The target was the HotDog ACOT-type domain-containing protein from Chromatiaceae.

Target sequence: MSDRPTDQPTVQPSDQPSDHPSPIDQPLTASPEKLHAWQLALRVFAAPADTNPYGDIFGGWLLSQADIAAATVAVARAQGRVATVAIQSFQFLAPVQVGDLVDLYARLQASGKRSVTVDVSIWARRASKPGQTREVAQGRLVFVAVDAEGKSRRLPPLADAPIDPLAEPL

Starting minibinder: DSEEFERLFKLHRKLAKQAKEALEEVEETGSEEAIERFMNLRDSANQVADRAFEHQPDLWSILKKYAEERGLGDIVEEVERDEED

Folding the sequences together gives this model.
């Protein structure tokens, strides 16, 4: 372990820089307050297999990771199957390089009768500059709740408790 | 501690792959069991990635070795030159 006189604050939700989302390091729930808060949805290394010929991480890879990250919130909101139906926006703000640790935060932006809109905020930590993070992308994705046949279905009502795995489907 | 980093990095990639497969199962079935499996695997993968990052004495060298094993050595050399500038 590295010596740590005060690379505080280490990973506590309240210790993030002010322009950086504060992750909630807790299981996702259907609670409105927790779903609308920025949550760490996905953490991945930028591996060289994902680079373009000039060594930059391919933007398609980052977008695919963003879709997975946003799906964690959408699945929790829909309490089941979702399908991505739109990318309303996605902006690359800075390059991601090989060896970066990429933190993908997601939050529920809005929900309709059948749709879930999710914000994504993507940050990178570089190994050569530990303690420095920067936002590398942001986006907004739309999902639809679907049934077993892939048809749209209504979202369940929001609840304050985790999904009860013994509950009968309606 | 490059041996511990390499172990944790490989574990992270395994867990991330399993989490993606579980997400595909959620997208196919919608079952509560698949949702729980996905969330648990995702949480485990996230924690392992963070730990791997803390143990890297020379992450770039290890990721460079990984890339060379996959035939991306020329790209790694170009990235390396850019980093030095």
């Amino acid at each position: 372990m590295s010596d740590r006189p005060t690379d505080q604050p280490t990973v506590q939700p309240s210790d993030q820089p002010s322009d950086h989302p504060s992750p909630i390091d807790q299981p996702l729930t259907a609670s409105p307050e927790k779903l609308h808060a920025w949550q760490l949805a996905l953490r991945v290394f930028a591996a060289p297999a994902d680079t373009n010929p000039y060594g930059d991480i391919f933007g398609g890879w980052l977008l695919s990771q963003a879709d997975i990250a946003a799906a964690t919130v959408a699945v929790a909101r829909a309490q089941g199957r979702v399908a991505t139906v739109a990318i309303q926006s996605f902006q690359f703000l800075a390059p991601v390089q090989v060896g970066d640790l990429v933190d993908l935060y997601a939050r529920l932006q809005a929900s309709g009768k059948r749709s879930v809109t999710v914000d994504v905020s993507i940050w990178a930590r570089r190994a050569s500059k530990p303690g420095q993070t920067r936002e590398v992308a942001q986006g907004r994705l739309v999902f639809v709740a679907v049934d077993a046949e892939g048809k749209s279905r209504r979202l369940p009502p929001l609840a304050d408790a985790p999904i009860d795995p013994l509950a009968e489907p309606l | 501690d490059s041996e511990e980093f390499e172990r944790l990095f490989k574990l992270h990639r395994k867990l991330a792959k399993q989490a993606k497969e579980a997400l595909e199962e959620v997208e196919e079935t919608g079952s509560e069991e698949a949702i729980e499996r996905f969330m648990n695997l995702r949480d485990s993968a996230n924690q392992v990635a963070d730990r791997a990052f803390e143990h890297q004495p020379d992450l770039w060298s290890i990721l460079k070795k990984y890339a060379e094993e996959r035939g991306l050595g020329d790209i790694v050399e170009e990235v390396e030159r850019d980093e030095e500038d």

All structures and outcomes here came from computation, and no affinity was measured.

## Step 1: F53->N

F53, on binder helix 2, lay against target F45, L101, R125, R126 and A127. With asparagine there, the design was expected to be a weaker binder than the baseline, the starting sequence. It had no reliable pose, probably because a small amide could not cover the same broad patch.

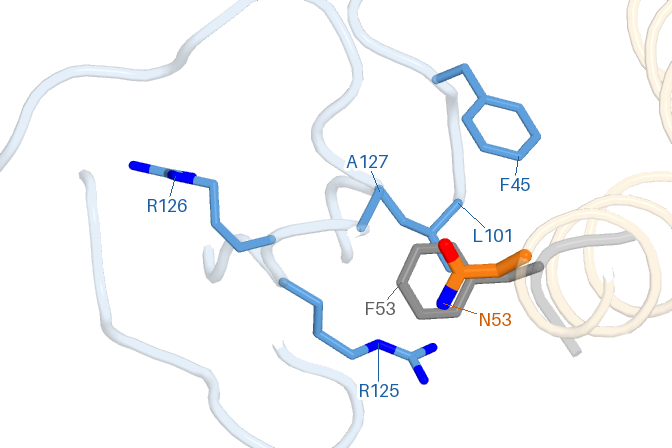
F53->N near target F45, L101 and R125 to A127, with the old side chain gray, the new one orange and target residues blue. Each close-up shows one of several predicted models, with close polar atoms joined by dashes; the discussion ignores those that don't recur across predictions.

## Step 2: A49->S

A49, a turn earlier on helix 2, rested on target R43. Serine gave what was expected to be a weaker binder, and the baseline stayed. The complex could not be placed confidently, so the contacts offered no explanation.

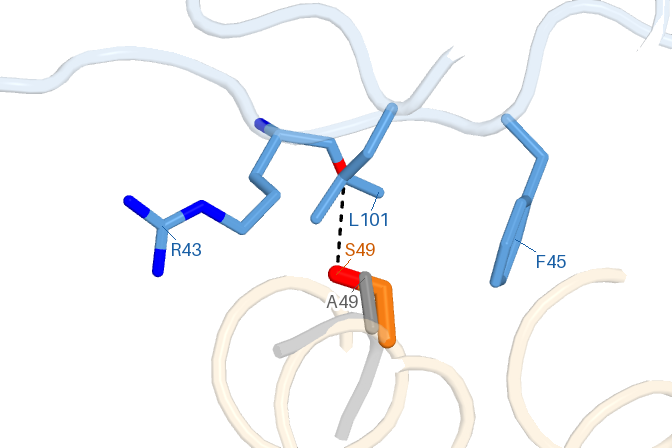
A49->S beside target R43, F45 and L101.

## Step 3: L63->S

L63, on binder helix 3, touched target G99. The replacement was expected to weaken binding and was dropped. No dependable pose emerged. Serine may have removed nonpolar bulk that supported the interface or the binder's own fold.

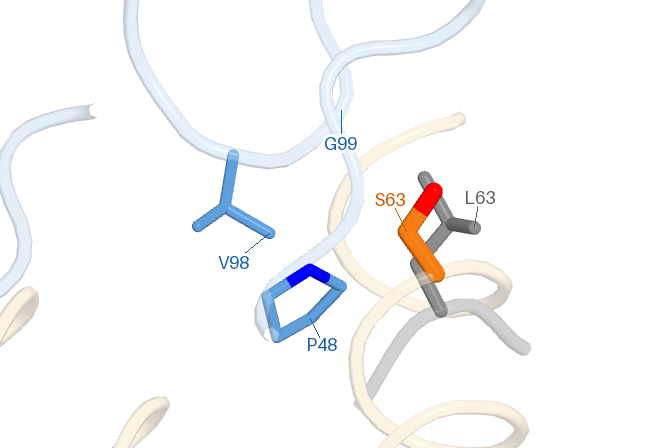
L63->S overlaid on the baseline pose, with target P48, V98 and G99.

## Step 4: K20->I/N46->R

K20, on binder helix 1, had no lasting target contact. N46, on helix 2, lay against target L42 and R43 and hydrogen-bonded to the R43 backbone. A weaker binder was expected, and neither replacement was kept. The pose was uncertain. A long cation might fit poorly beside R43, but the two effects were not separated.

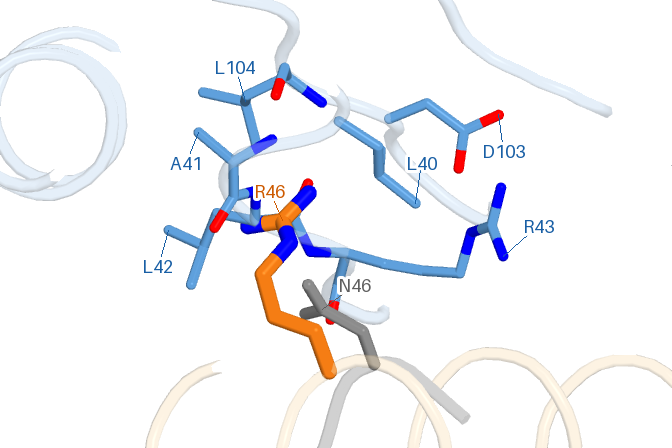
N46->R overlaid on the baseline pose, near target L40 to R43.

## Step 5: A49->L

Leucine replaced the binder alanine that sat on target R43. This variant was also expected to be a weaker binder and was discarded. It lacked a trustworthy pose, perhaps because leucine was too large to sit so close to the target strand.

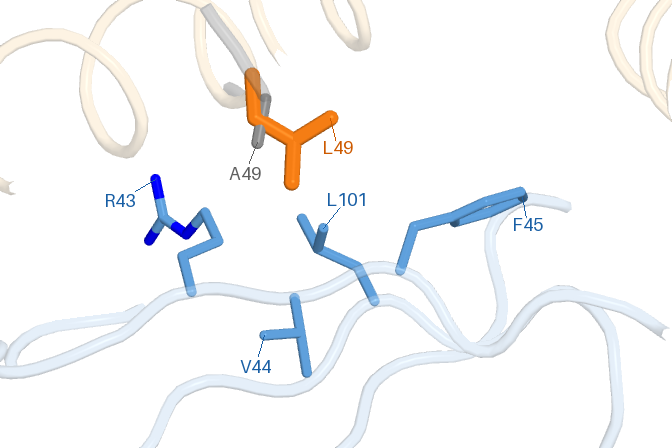
A49->L with target R43, V44, F45 and L101.

## Step 6: A49->S/E83->M

Binder A49 contacted target R43, while E83, on helix 4, only grazed target Q97, R126 and S128. The pair was expected to bind more weakly, leaving the baseline unchanged. As with serine alone, the pose was unresolved, so the methionine provided no evident rescue.

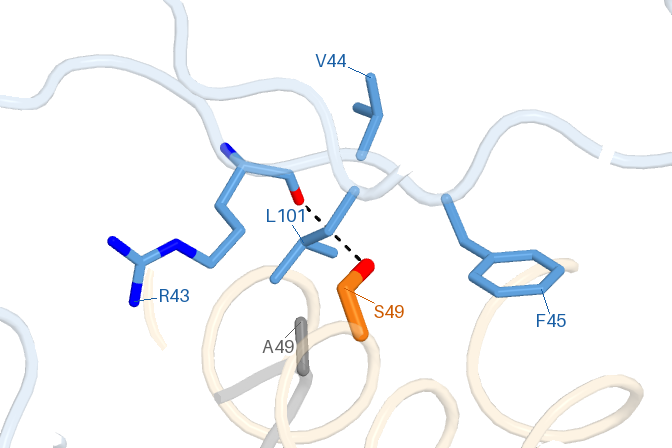
A49->S among target R43, V44, F45 and L101.

## Step 7: F9->N/R42->H

F9, on binder helix 1, leaned on target F45, and R42, on helix 2, hydrogen-bonded to the target A41 backbone. The result was expected to be a weaker binder and was set aside. No convincing pose was found. Losing the aromatic contact or arginine's reach could each have been responsible.

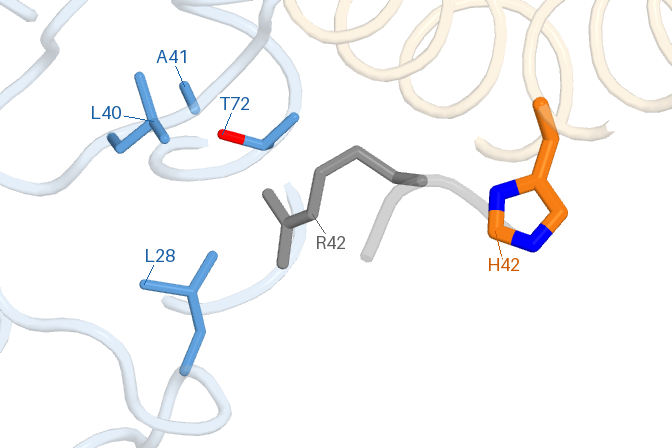
R42->H overlaid on the baseline pose, with target L28, L40, A41 and T72.

## Step 8: E28->Y/F53->Y/A67->I

Binder E28 brushed target R81 and A148, F53 covered the patch around target F45 and L101, and A67 met target P48. Expected binding was about the same, so the baseline remained.

Y28 still only brushed R81, while I67 reached target V98 as well as P48. Y53 kept L101 and R125 and hydrogen-bonded to the target backbone at R126 and G131, but no longer packed on F45. Gains and losses may have canceled.

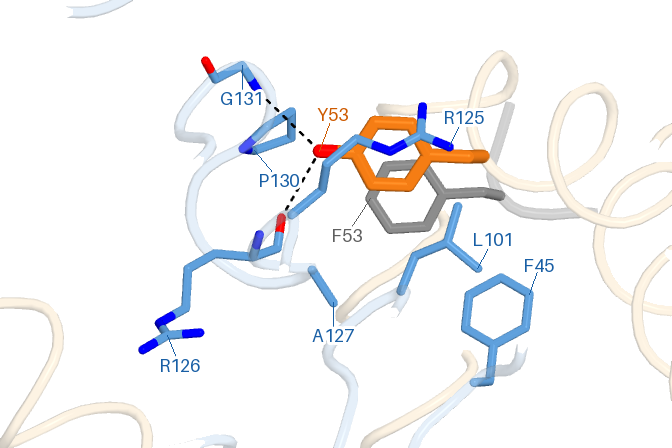
F53->Y with target F45, L101, R125 to A127, P130 and G131.

## Step 9: K20->E/M39->Y

Binder K20 had no steady partner, and M39, on helix 2, lay against target L28 and T72. This design was expected to be a much stronger binder and became the baseline.

Y39 kept both contacts, added target V75 and hydrogen-bonded to the backbone of T72 and A76. E20 settled against target I68. Elsewhere, binder N46 gained a bond to the target A41 backbone, and L63 left target G99. Tyrosine's ring and hydroxyl plausibly suited this helical surface, although neither replacement was tested alone.

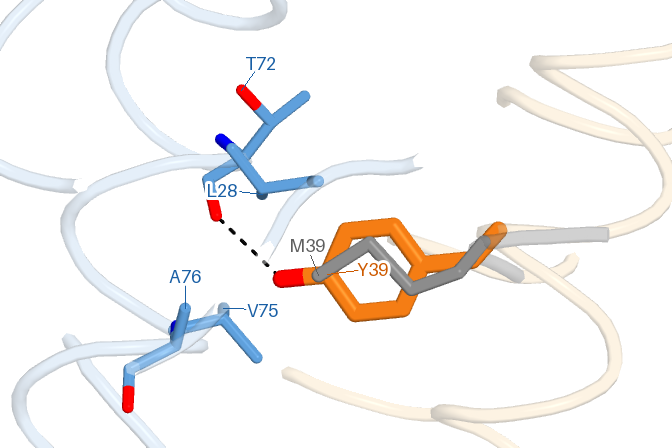
M39->Y against target L28, T72, V75 and A76.

## Step 10: A45->D

A45, on binder helix 2, made only glancing contact with target R43. Aspartate was expected to make a much weaker binder and was not retained.

D45 formed no salt bridge with R43. Binder N46 lost its bond to the target A41 backbone, though H12 gained contact with target F45. A carboxylate without a partner, perhaps partly buried, may have been costly.

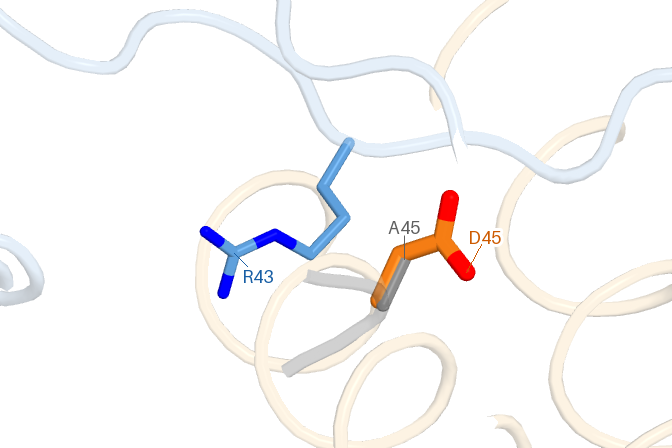
A45->D next to target R43.

## Step 11: D50->E

D50, on binder helix 2, lay against target R43 and formed salt bridges with R43 and R125. Glutamate was expected to give a stronger binder, and it entered the baseline. The partners were unchanged, so the contacts did not explain the gain, though the extra methylene may have eased the salt-bridge geometry.

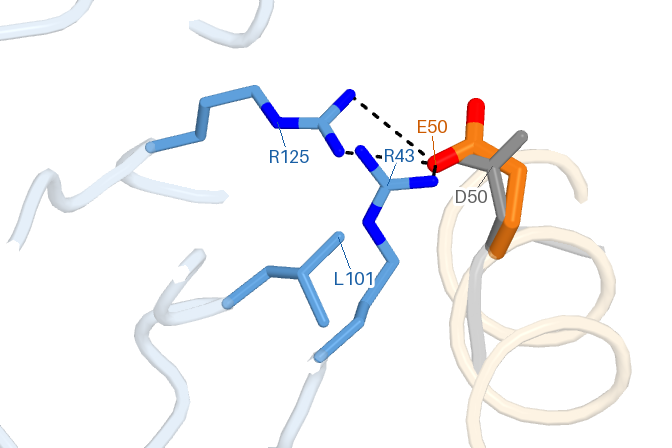
D50->E with target R43, L101 and R125.

## Step 12: F5->L/E36->Q

F5, on binder helix 1, touched target F45, and E36, on helix 2, touched target P165. Weaker binding was expected from the pair, which was not carried forward.

L5 had no stable contact, and Q36 hydrogen-bonded to target Q26. The pose shifted, with binder F53 leaving target F45 and L59 moving onto it. Reduced aromatic cover of F45 was a possible cause, but was not isolated.

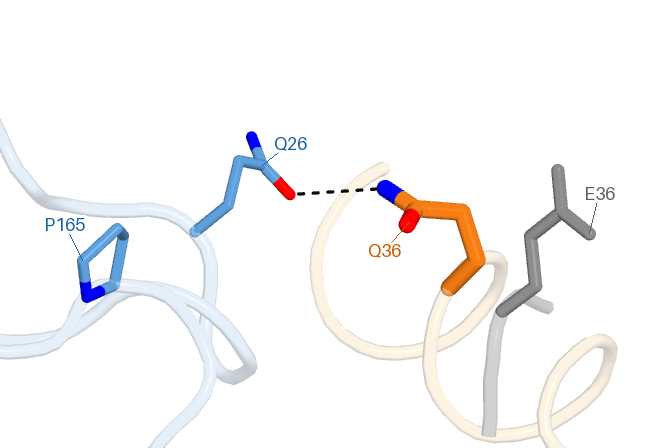
E36->Q near target Q26 and P165.

## Step 13: E50->F/D58->S

Binder E50 paired with target R43 and R125, whereas D58, in a loop, had no persistent contact. The variant was expected to be a far weaker binder, and the baseline held. Its pose was unreliable. Exchanging the salt bridges for a bulky ring seemed the likelier cause, though D58->S could have contributed.

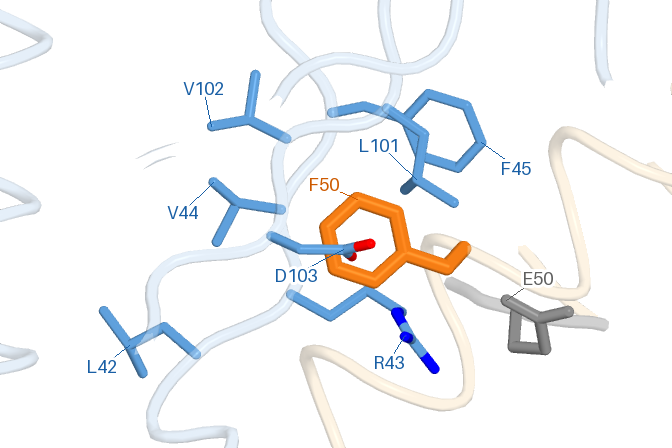
E50->F overlaid on the baseline pose, with target L42 to F45 and L101 to D103.

## Step 14: T29->K/A45->L/A49->S

Binder T29 skimmed target R81, A45 skimmed target R43, and A49 now rested on target R43 and F45. Together the replacements were expected to make a stronger binder, and all joined the baseline.

S49 hydrogen-bonded to the target backbone at R43 and F45 and fitted against V44, while K29 and L45 touched the target only lightly. The pose shifted: binder L23 reached target D67, and E27 reached target A83 and T84. Binder F9, H12 and E20 lost their packing on target F45, V44 and I68, respectively.

Serine had fared poorly in the starting design, so any benefit from it probably depended on the other replacements or the altered pose.

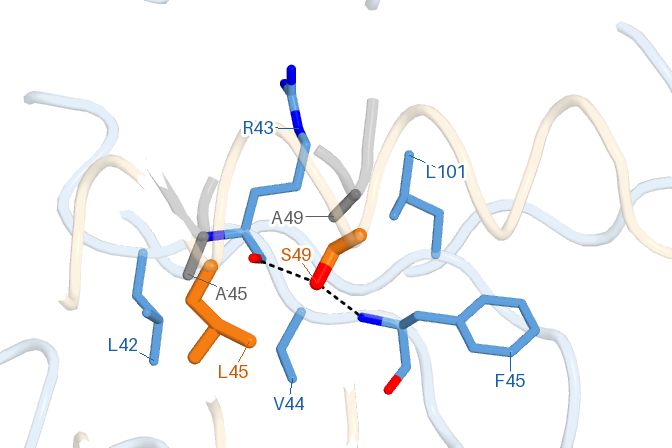
A49->S and A45->L along target L42 to F45, with L101.

## Step 15: K29->L

K29, on binder helix 1, scarcely reached target R81. The design was expected to be neither a stronger nor a weaker binder, and lysine stayed. Leucine made the same marginal contact, suggesting that this side chain mattered little to the interface.

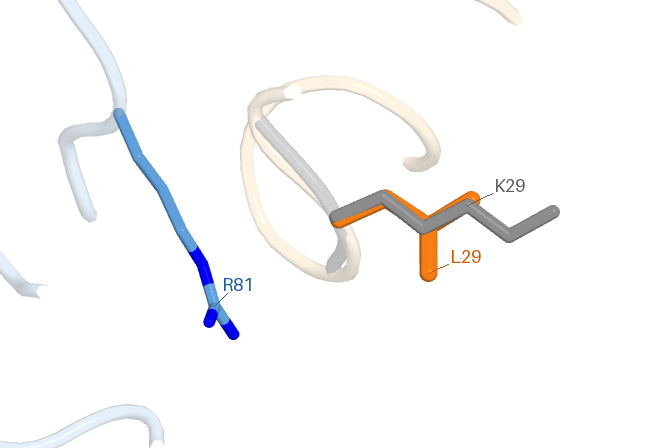
K29->L near target R81.

## Step 16: E20->P/E28->R

On binder helix 1, E20 grazed target S64, Q65 and I68, and E28 made a backbone hydrogen bond with target R81. Expected binding was essentially unchanged, and the baseline was kept.

P20 lay against I68, R28 preserved the R81 bond, and binder F9 lost contact with target A47. A bond through the main chain could plausibly survive charge reversal. Why a helix proline was tolerated was unclear.

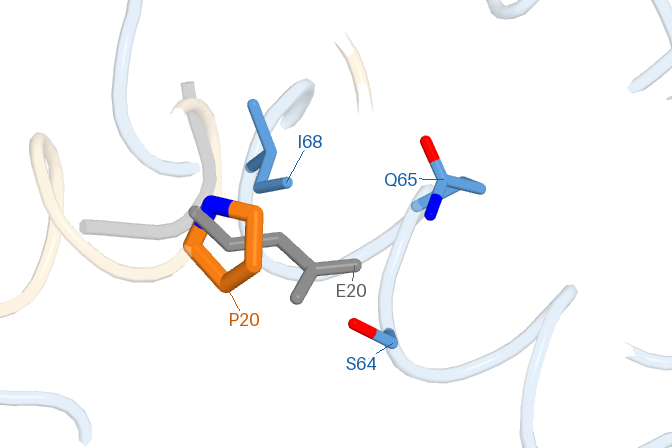
E20->P beside target S64, Q65 and I68.

## Step 17: E27->L

Binder E27 hydrogen-bonded to target T84, made a backbone bond with R81 and touched A83, while sitting near the like charge of target D67. With leucine, a much weaker binder was expected, so glutamate remained.

L27 kept the R81 bond and met target V82, but lost T84. Binder L23 and F38 lost target D67 and A71, respectively, and Y39 lost its bond to target A76. The polar anchor apparently outweighed any repulsion from D67.

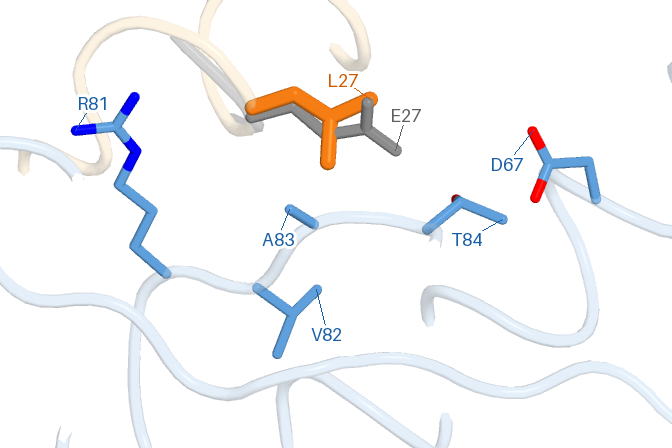
E27->L with target D67 and R81 to T84.

## The design and the target's preferences

The best design came from step 14 and carried K20->E/T29->K/M39->Y/A45->L/A49->S/D50->E. It had a confidently modeled interface and was expected to be a much stronger binder than the start.

Final sequence: DSEEFERLFKLHRKLAKQAEEALEEVEEKGSEEAIERFYNLRDSLNQVSERAFEHQPDLWSILKKYAEERGLGDIVEEVERDEED

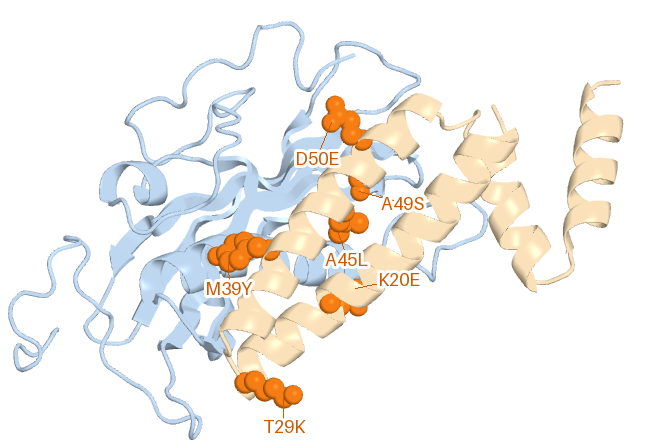
The final complex, with the target pale blue, the binder pale orange and side chains that differ from the start as orange spheres.

Along the target strand from A41 to F45, the predictions favored binder side chains that bonded to the backbone: R42, N46 and, in the later context only, S49. They favored an acid at binder position 50, glutamate over aspartate, opposite target R43. Around target F45 and L101 they favored aromatic cover from binder F53, with tyrosine apparently tolerated and F5 possibly helping.

On the target helix bearing T72 and V75, they favored binder Y39, introduced together with E20, while E27 supplied a hydrogen bond to nearby target T84. Binder positions 20, 28 and 29 appeared permissive in the final design.

The predictions argued against small polar side chains at binder positions 53 and 63, aspartate at 45, leucine at 27 or 49 and, less certainly, arginine at 46 or phenylalanine at 50.